Student: The target is the DNA-binding transcriptional regulator BolA, from Alphaproteobacteria.

Target sequence: MSRADEIQSKLEAAFEASQIEVRNDSGRHAGHSGDDGSGESHFHVVLRAPEFAGQSRIARHRAVHSALGPELVSAIHALSLDLDT

Starting antibody Fv: VH: EVQLVESGGGLVQPGGSLRLSCAASGFTFSDFNMNWVRQAPGKGLEWVGEIRLILSIWTTHYAESVKGRFTISRDDSKNSLYLQMNSLKTEDTAVYYCARDRAGHEDSDDPTYKEAPWGQGTTVTVSS VL: DIVMTQTPLSLSVTPGQPASISCKSSQSSGDSDFSRFLNWVLQKPGQSPQRLIYEASKRDSGVPDRFSGSGSGTDFTLKISRVEAEDVGVYYCMQSLLTTTFGQGTKLEIK

In silico complex, binder last:
Amino acid sequence: MSRADEIQSKLEAAFEASQIEVRNDSGRHAGHSGDDGSGESHFHVVLRAPEFAGQSRIARHRAVHSALGPELVSAIHALSLDLDT
Amino acid sequence: EVQLVESGGGLVQPGGSLRLSCAASGFTFSDFNMNWVRQAPGKGLEWVGEIRLILSIWTTHYAESVKGRFTISRDDSKNSLYLQMNSLKTEDTAVYYCARDRAGHEDSDDPTYKEAPWGQGTTVTVSS
Amino acid sequence: DIVMTQTPLSLSVTPGQPASISCKSSQSSGDSDFSRFLNWVLQKPGQSPQRLIYEASKRDSGVPDRFSGSGSGTDFTLKISRVEAEDVGVYYCMQSLLTTTFGQGTKLEIK
Repeated sequence: MSRADEIQSKLEAAFEASQIEVRNDSGRHAGHSGDDGSGESHFHVVLRAPEFAGQSRIARHRAVHSALGPELVSAIHALSLDLDT
Repeated sequence: EVQLVESGGGLVQPGGSLRLSCAASGFTFSDFNMNWVRQAPGKGLEWVGEIRLILSIWTTHYAESVKGRFTISRDDSKNSLYLQMNSLKTEDTAVYYCARDRAGHEDSDDPTYKEAPWGQGTTVTVSS
Repeated sequence: DIVMTQTPLSLSVTPGQPASISCKSSQSSGDSDFSRFLNWVLQKPGQSPQRLIYEASKRDSGVPDRFSGSGSGTDFTLKISRVEAEDVGVYYCMQSLLTTTFGQGTKLEIK
């Protein structure tokens, strides 16, 4: 299972999302700081979920990181999030 | 006045157990996430763990050094935070602080939600 | 595991002179919001820790304006424009995204 598939699966389990998009951005960072050579180190996530209603920007980021869990998050060098209802 | 007071510290042998309490006053305790932080003698600050409201569920997270041995809980009816420490090791010797999370400072007009108070600490000594 | 690395670990400053403390994280969230989880904490001798700066650059109430925080991505700086005797203590950067990690601390002394 790729990290993108793992991210998708964990977000689907945690949120009643209307939109989940997981983009692997690791190719754009090849050979730069934080590239581990795996092709699985840099991700962008678009998530639209009703659970974000009334939540601050900080709270939304924490909810996503909690859903992914510390093991997956520590394996990702950079995680970019686009979070809304 | 916002206050946090830790208690329950003391001397305990390796392998023993101890329960710390943190009594909160001067704010609506149930509105806030809470942390435990420790400081070994002559050392820096080390986060122990948190209890945090995530998507309406009180969720705990722990430092790897204490995971499986320490348990954080809260009782909102008593305005109290707890740290149950089992299987204590000599490296757990420290001053233990409870601290209120800063989560309310961006998302609230109430100036007391912007405060990030720490308790005065309680000392745990693990020694044979 | 996010590691926070502070430099220098010790600083001796003449009163009235500036001081600067660097904090580098081993990773970021990938957007500019990681700075929202970056704080600076001061522990004065014999006292409990107290927060000075939150969200990388915002001063807590009662913190003098000679303290300023800056940075983004993985690199953050605390500056004191004019060090005073009351500023002695150990300064920690910390991140609190999911778990909390402190830097090693920077001891500030007056020479």

Every structure and binding effect discussed here is predicted by computation, not measured.

With the binder's heavy chain (HC) and light chain (LC) each numbered sequentially, what does the first trial, HC D107Y, do?

Tutor: It is expected to reduce affinity. HC D107, in CDR-H3, rests against target S56, and with tyrosine the model cannot place the antibody reliably. The ring may be too bulky there, or the negative charge may matter.

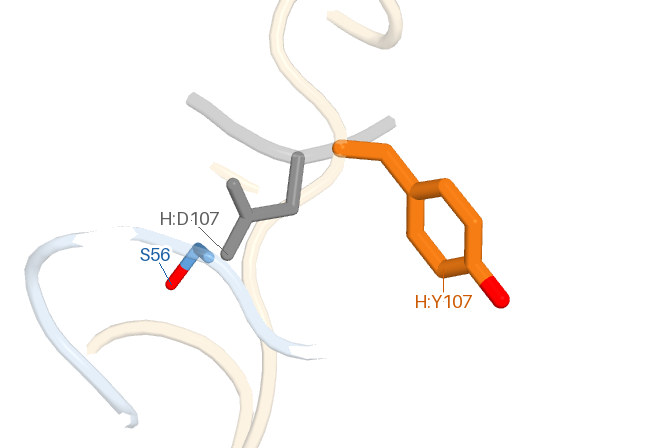
HC D107Y laid onto the parent's pose near target S56, with the old side chain gray, the new one orange and the target blue. Dashes in these pictures mark polar contacts in a single prediction; the text follows the consensus of the predictions, so the two can differ.

Student: What about HC D107L together with LC L98Y?

Tutor: The pair underperforms in silico against the parent, meaning the best design so far. In the parent, HC D107 meets target S56, while LC L98 in CDR-L3 lies against target H65, S66 and P70. The variant has no dependable bound structure, and neither change can be blamed alone.

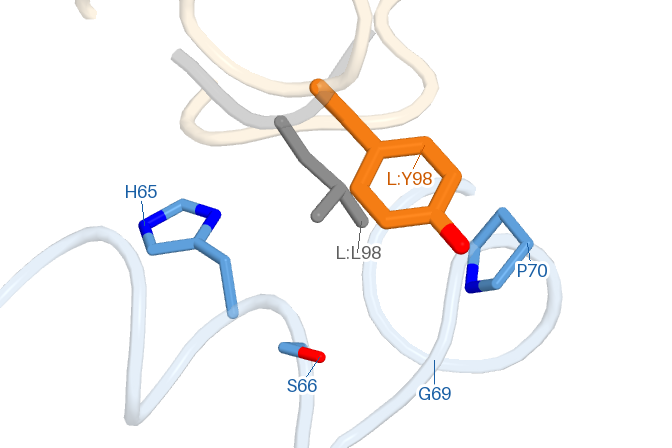
LC L98Y with target H65, S66, G69 and P70.

Student: How does LC L97T fare?

Tutor: It is less likely to bind, by the model. LC L97, in CDR-L3, hydrogen-bonds through its backbone to target R62 and leans on target H65. The new contacts are uncertain, but the shorter, more polar threonine probably covers that histidine less well.

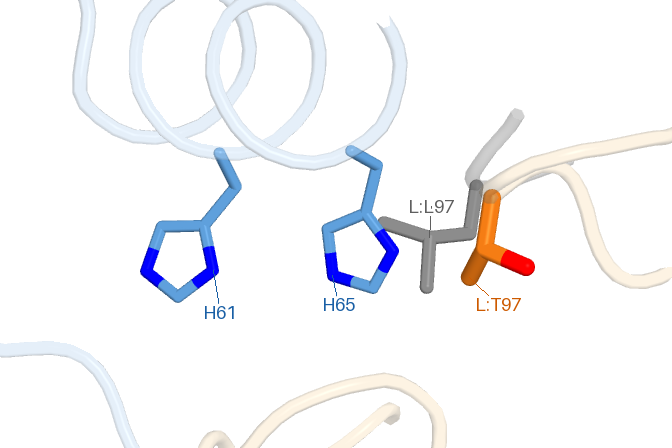
LC L97T on the parent's pose, with target H61 and H65.

Student: And HC E106L?

Tutor: The modelled interaction gets weaker. HC E106, in CDR-H3, only grazes target I58. Leucine might seem a natural partner for isoleucine, yet no trustworthy complex emerges. So faint a contact does not explain the loss.

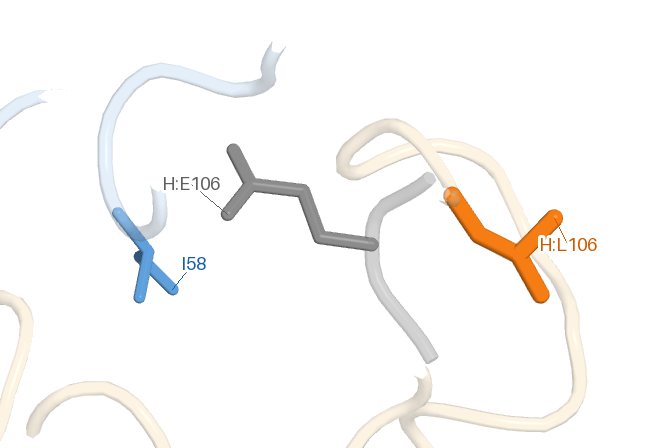
HC E106L on the parent's pose, beside target I58.

Student: What happens with LC R36P plus LC L97D?

Tutor: Predicted affinity falls. LC R36, in CDR-L1, touches target R57 and I58 despite sharing the former's charge, and LC L97 contacts target R62 and H65. The variant's placement is unresolved. Proline could distort its loop and aspartate could spoil the packing on the histidine, but this trial cannot separate them.

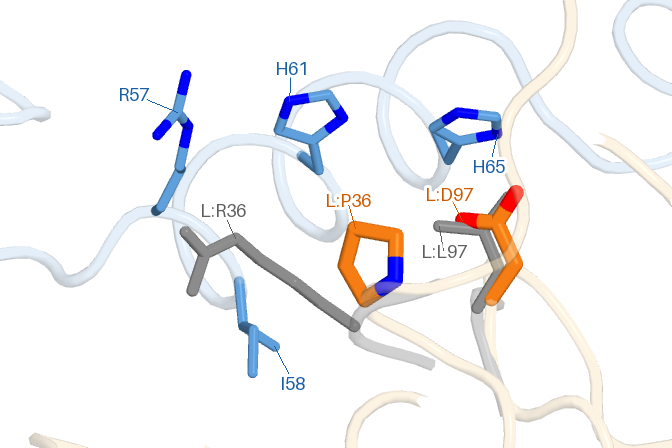
LC R36P and LC L97D on the parent's pose, with target R57, I58, H61 and H65.

Student: What does LC L97G do?

Tutor: It underperforms in silico, with no clear binding geometry. Glycine could in principle keep the backbone hydrogen bond to target R62, but it offers no side chain to target H65 and may loosen the loop.

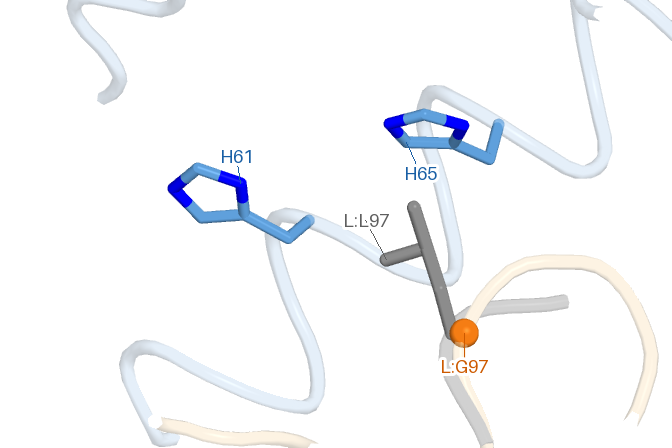
LC L97G on the parent's pose, near target H61 and H65.

Student: And LC S29E?

Tutor: Binding becomes less likely, by the model, so the start remains the parent. LC S29, in CDR-L1, pairs backbone to backbone with target strand residues L79 and S80. A longer, charged side chain might disturb that close approach, though the variant's structure is too uncertain to tell.

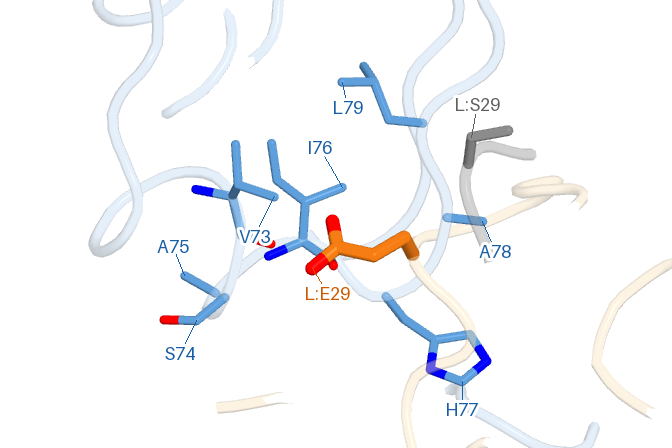
LC S29E on the parent's pose, with target V73 through L79.

Student: What comes of HC G104N with LC F37L?

Tutor: Together they are expected to enhance affinity, and this becomes the parent. HC position 104, in CDR-H3, has no steady target contact before or after. LC F37, in CDR-L1, lies against target I58, H61 and R62, whereas leucine reaches only target I58.

Elsewhere, HC H61 gains a hydrogen bond to target S66, and LC L97 settles against target R62. However, HC D101 loses its salt bridge to target R62, and LC D33 lets go of target H61. This mixed exchange does not readily explain the gain or assign it to either change.

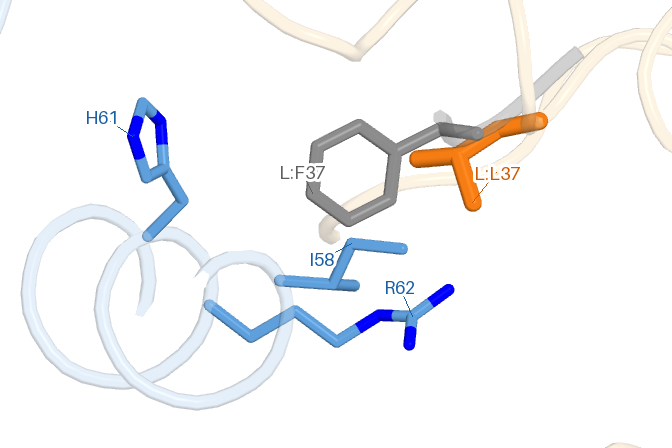
LC F37L with target I58, H61 and R62.

Student: How does HC R52K do on that parent?

Tutor: The modelled interaction gets much weaker. HC R52, in CDR-H2, sits against target R62 although both are positive. Lysine keeps the charge but gives no reliable complex. The flat guanidinium groups of arginines can stack, which may be what lysine cannot reproduce.

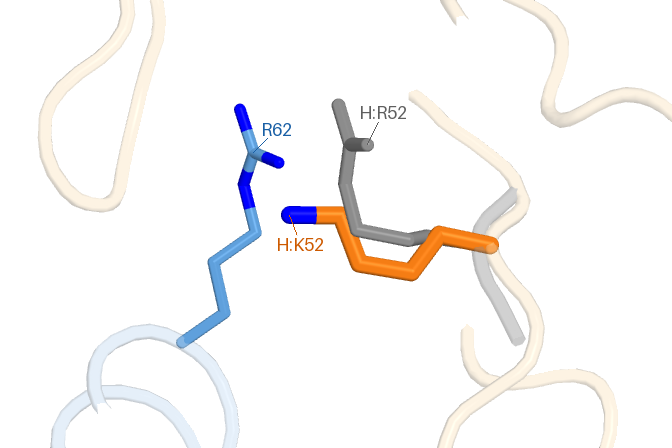
HC R52K on the parent's pose, beside target R62.

Student: And LC L97D by itself?

Tutor: It is far less likely to bind, by the model. In this parent the leucine side chain touches both target R62 and H65. Aspartate might be expected to attract the arginine, but no convincing arrangement appears, suggesting that leucine's nonpolar shape matters more.

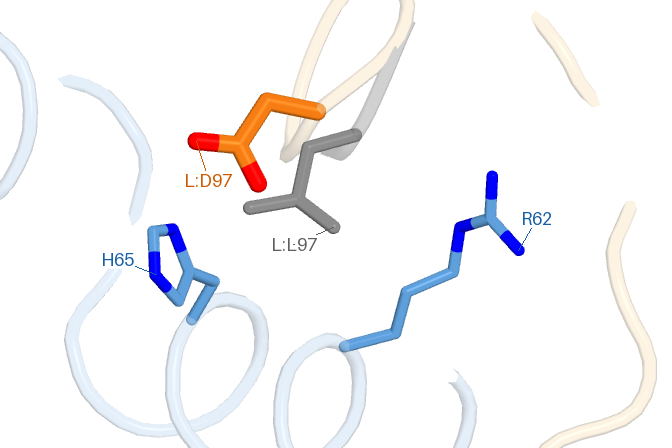
LC L97D on the parent's pose, with target R62 and H65.

Student: What about LC L37F?

Tutor: It outperforms the parent in silico by a wide margin and is carried forward. Where leucine meets only target I58, the ring again spans target I58, H61 and R62, and the antibody shifts. HC D101 regains its salt bridge to target R62, HC R102 meets target I58, and HC N104 pairs its backbone with that of target S56. HC H61 loses its bond to target S66, and packing is lost between LC D33 and target R57 and between LC L97 and target R62.

A broad aromatic face seems to suit this helix. The design now differs from the start only by HC G104N, so that change also appears helpful, perhaps by shaping CDR-H3.

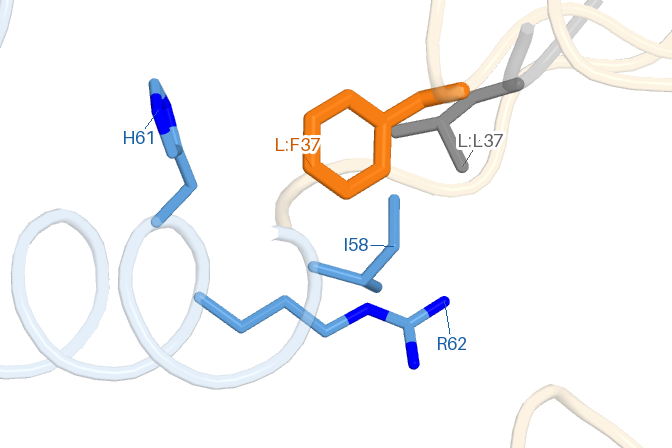
LC L37F with target I58, H61 and R62.

Student: What does LC G30V do?

Tutor: The modelled interaction gets stronger, making this the parent. Glycine and valine both make a backbone hydrogen bond from CDR-L1 to the backbone of target L79, so the contacts do not explain the gain. Valine favors extended conformations and may steady the loop for strand pairing.

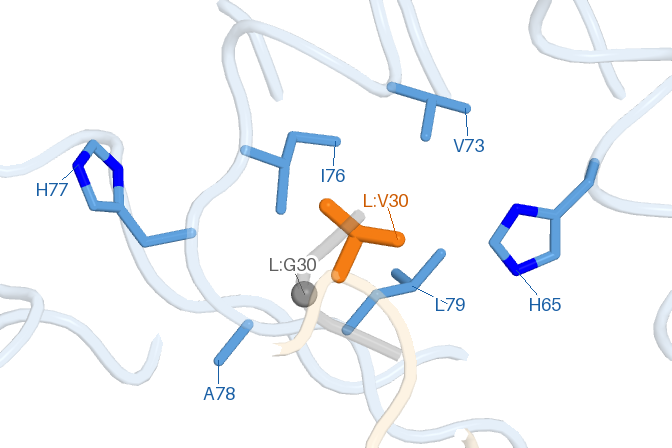
LC G30V with target H65, V73 and I76 through L79.

Student: And LC L97W?

Tutor: It is expected to reduce affinity sharply. Tryptophan stays against target H65, hydrogen-bonds to it and reaches target V73, but leucine's backbone bond to target R62 is gone. LC L98 trades target S66 for V73, while HC E106 gains contact with target Q55 and a salt bridge to target R60. The large ring may displace CDR-L3 at a cost the new contacts cannot repay.

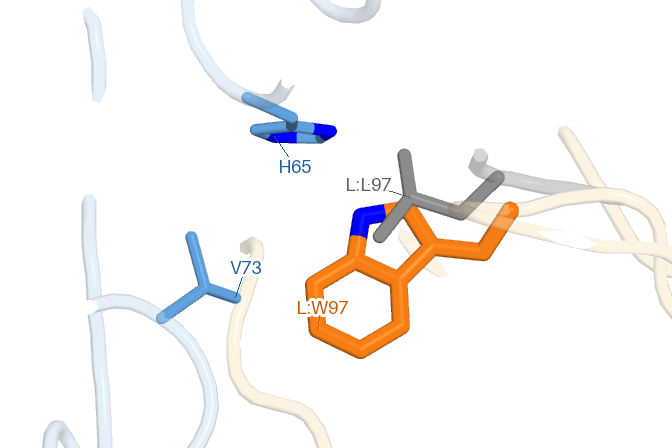
LC L97W with target H65 and V73.

Student: How about HC R102H with LC D33E?

Tutor: Predicted affinity is about the same, and the parent stays. In CDR-H3, histidine touches target I58 as arginine does. In CDR-L1, glutamate preserves aspartate's salt bridge to target R57 and its contact with target H61. Both replacements seem to fill the existing roles.

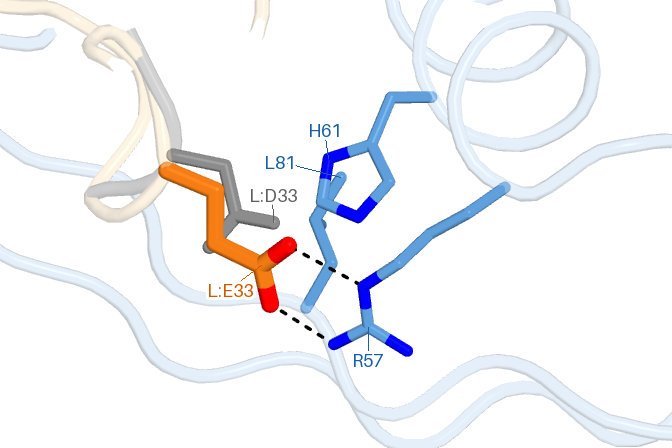
LC D33E with target R57, H61 and L81.

Student: What happens with LC S96N?

Tutor: It performs about level with the parent in silico and is not kept. LC S96, in CDR-L3, hydrogen-bonds to target R62 through both backbone and side chain. Asparagine retains only the backbone bond, which suggests the hydroxyl is dispensable.

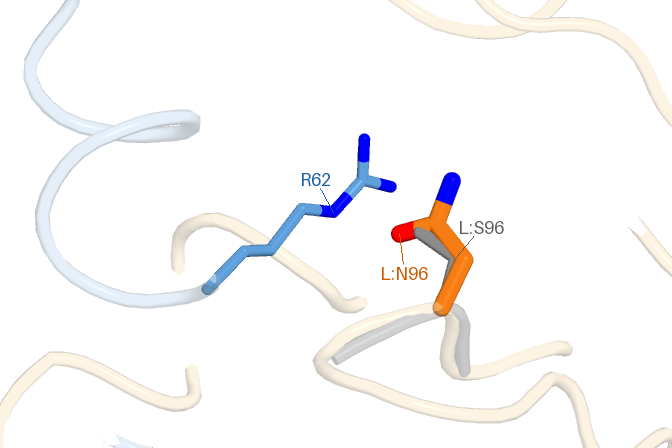
LC S96N beside target R62.

Student: And LC L97Q?

Tutor: The model makes binding far less likely and cannot settle on a complex. Leucine contacts target R62 through its backbone and target H65 through its side chain. Glutamine is similar in size but polar and more flexible, so size alone is probably not enough.

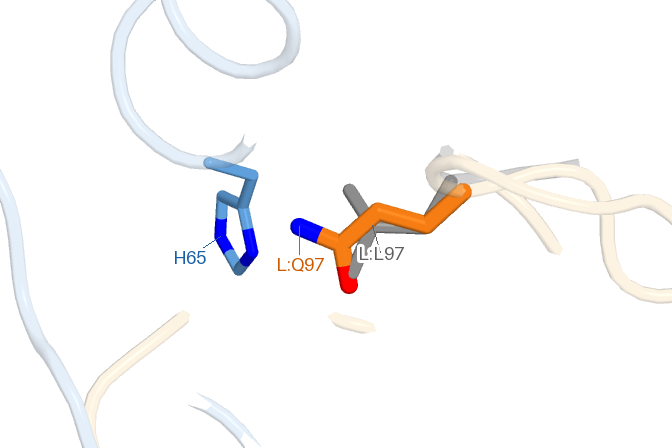
LC L97Q on the parent's pose, beside target H65.

Student: What about HC R52E with HC R102W?

Tutor: That pair greatly underperforms in silico. HC E52 replaces the like-charge contact with a salt bridge to target R62, and HC W102 still touches target I58. HC A103 also reaches target I58, but LC F37 loses contact with target R62. That loss may outweigh the new charge pairing, although neither change is tested alone.

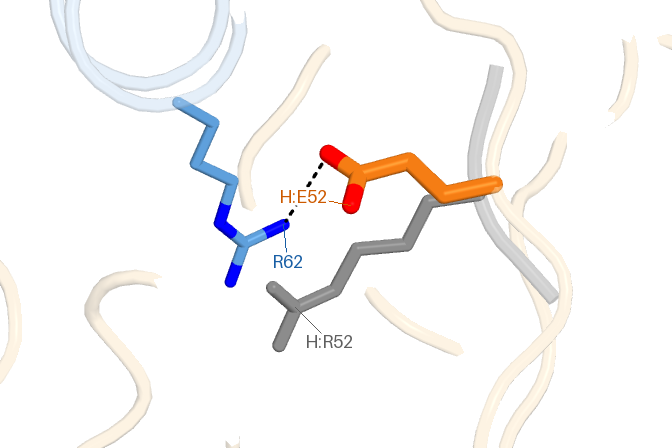
HC R52E beside target R62.

Student: Which design is best overall?

Tutor: The one carrying HC G104N and LC G30V, with LC F37 restored. It is predicted to bind far better than the start, and its interface is modelled with confidence.

Final design: VH: EVQLVESGGGLVQPGGSLRLSCAASGFTFSDFNMNWVRQAPGKGLEWVGEIRLILSIWTTHYAESVKGRFTISRDDSKNSLYLQMNSLKTEDTAVYYCARDRANHEDSDDPTYKEAPWGQGTTVTVSS VL: DIVMTQTPLSLSVTPGQPASISCKSSQSSVDSDFSRFLNWVLQKPGQSPQRLIYEASKRDSGVPDRFSGSGSGTDFTLKISRVEAEDVGVYYCMQSLLTTTFGQGTKLEIK

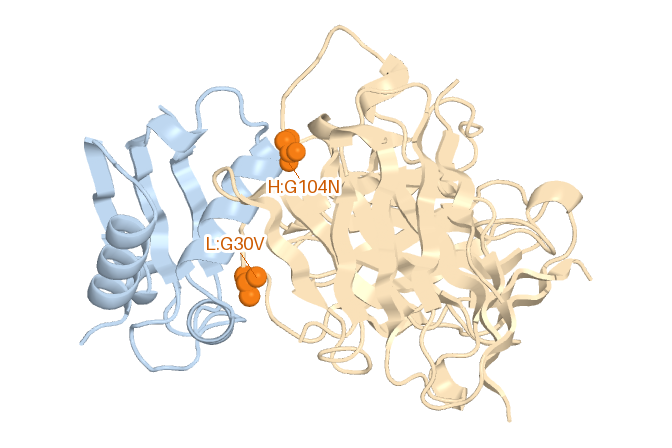
The whole final complex, with the target pale blue, the binder pale orange and the side chains that differ from the start as orange spheres.

Student: So what does this target want from a binder?

Tutor: The predictions favor close packing along the target helix from R57 to S66. That means an aromatic ring at LC 37, across target I58, H61 and R62, and leucine at LC 97, against target H65. Target R62 is central, surrounded by HC R52, the acidic HC D101 and the backbones of LC S96 and LC L97. An acid at LC 33 pairs with target R57. HC I54 and HC L55 add nonpolar contact around target A63, though no trial tests them.

At the target's strand, the predictions favor backbone pairing between CDR-L1 and target L79, with valine over glycine at LC 30. They likewise prefer asparagine to glycine at HC 104. They tolerate LC S96N, and HC R102H together with LC D33E.

They disfavor smaller, polar or much larger residues at LC 97, lysine at HC 52, glutamate at LC 29, leucine at HC 106 and tyrosine at HC 107. They also caution against trading the existing fit around target R62 for an extra salt bridge.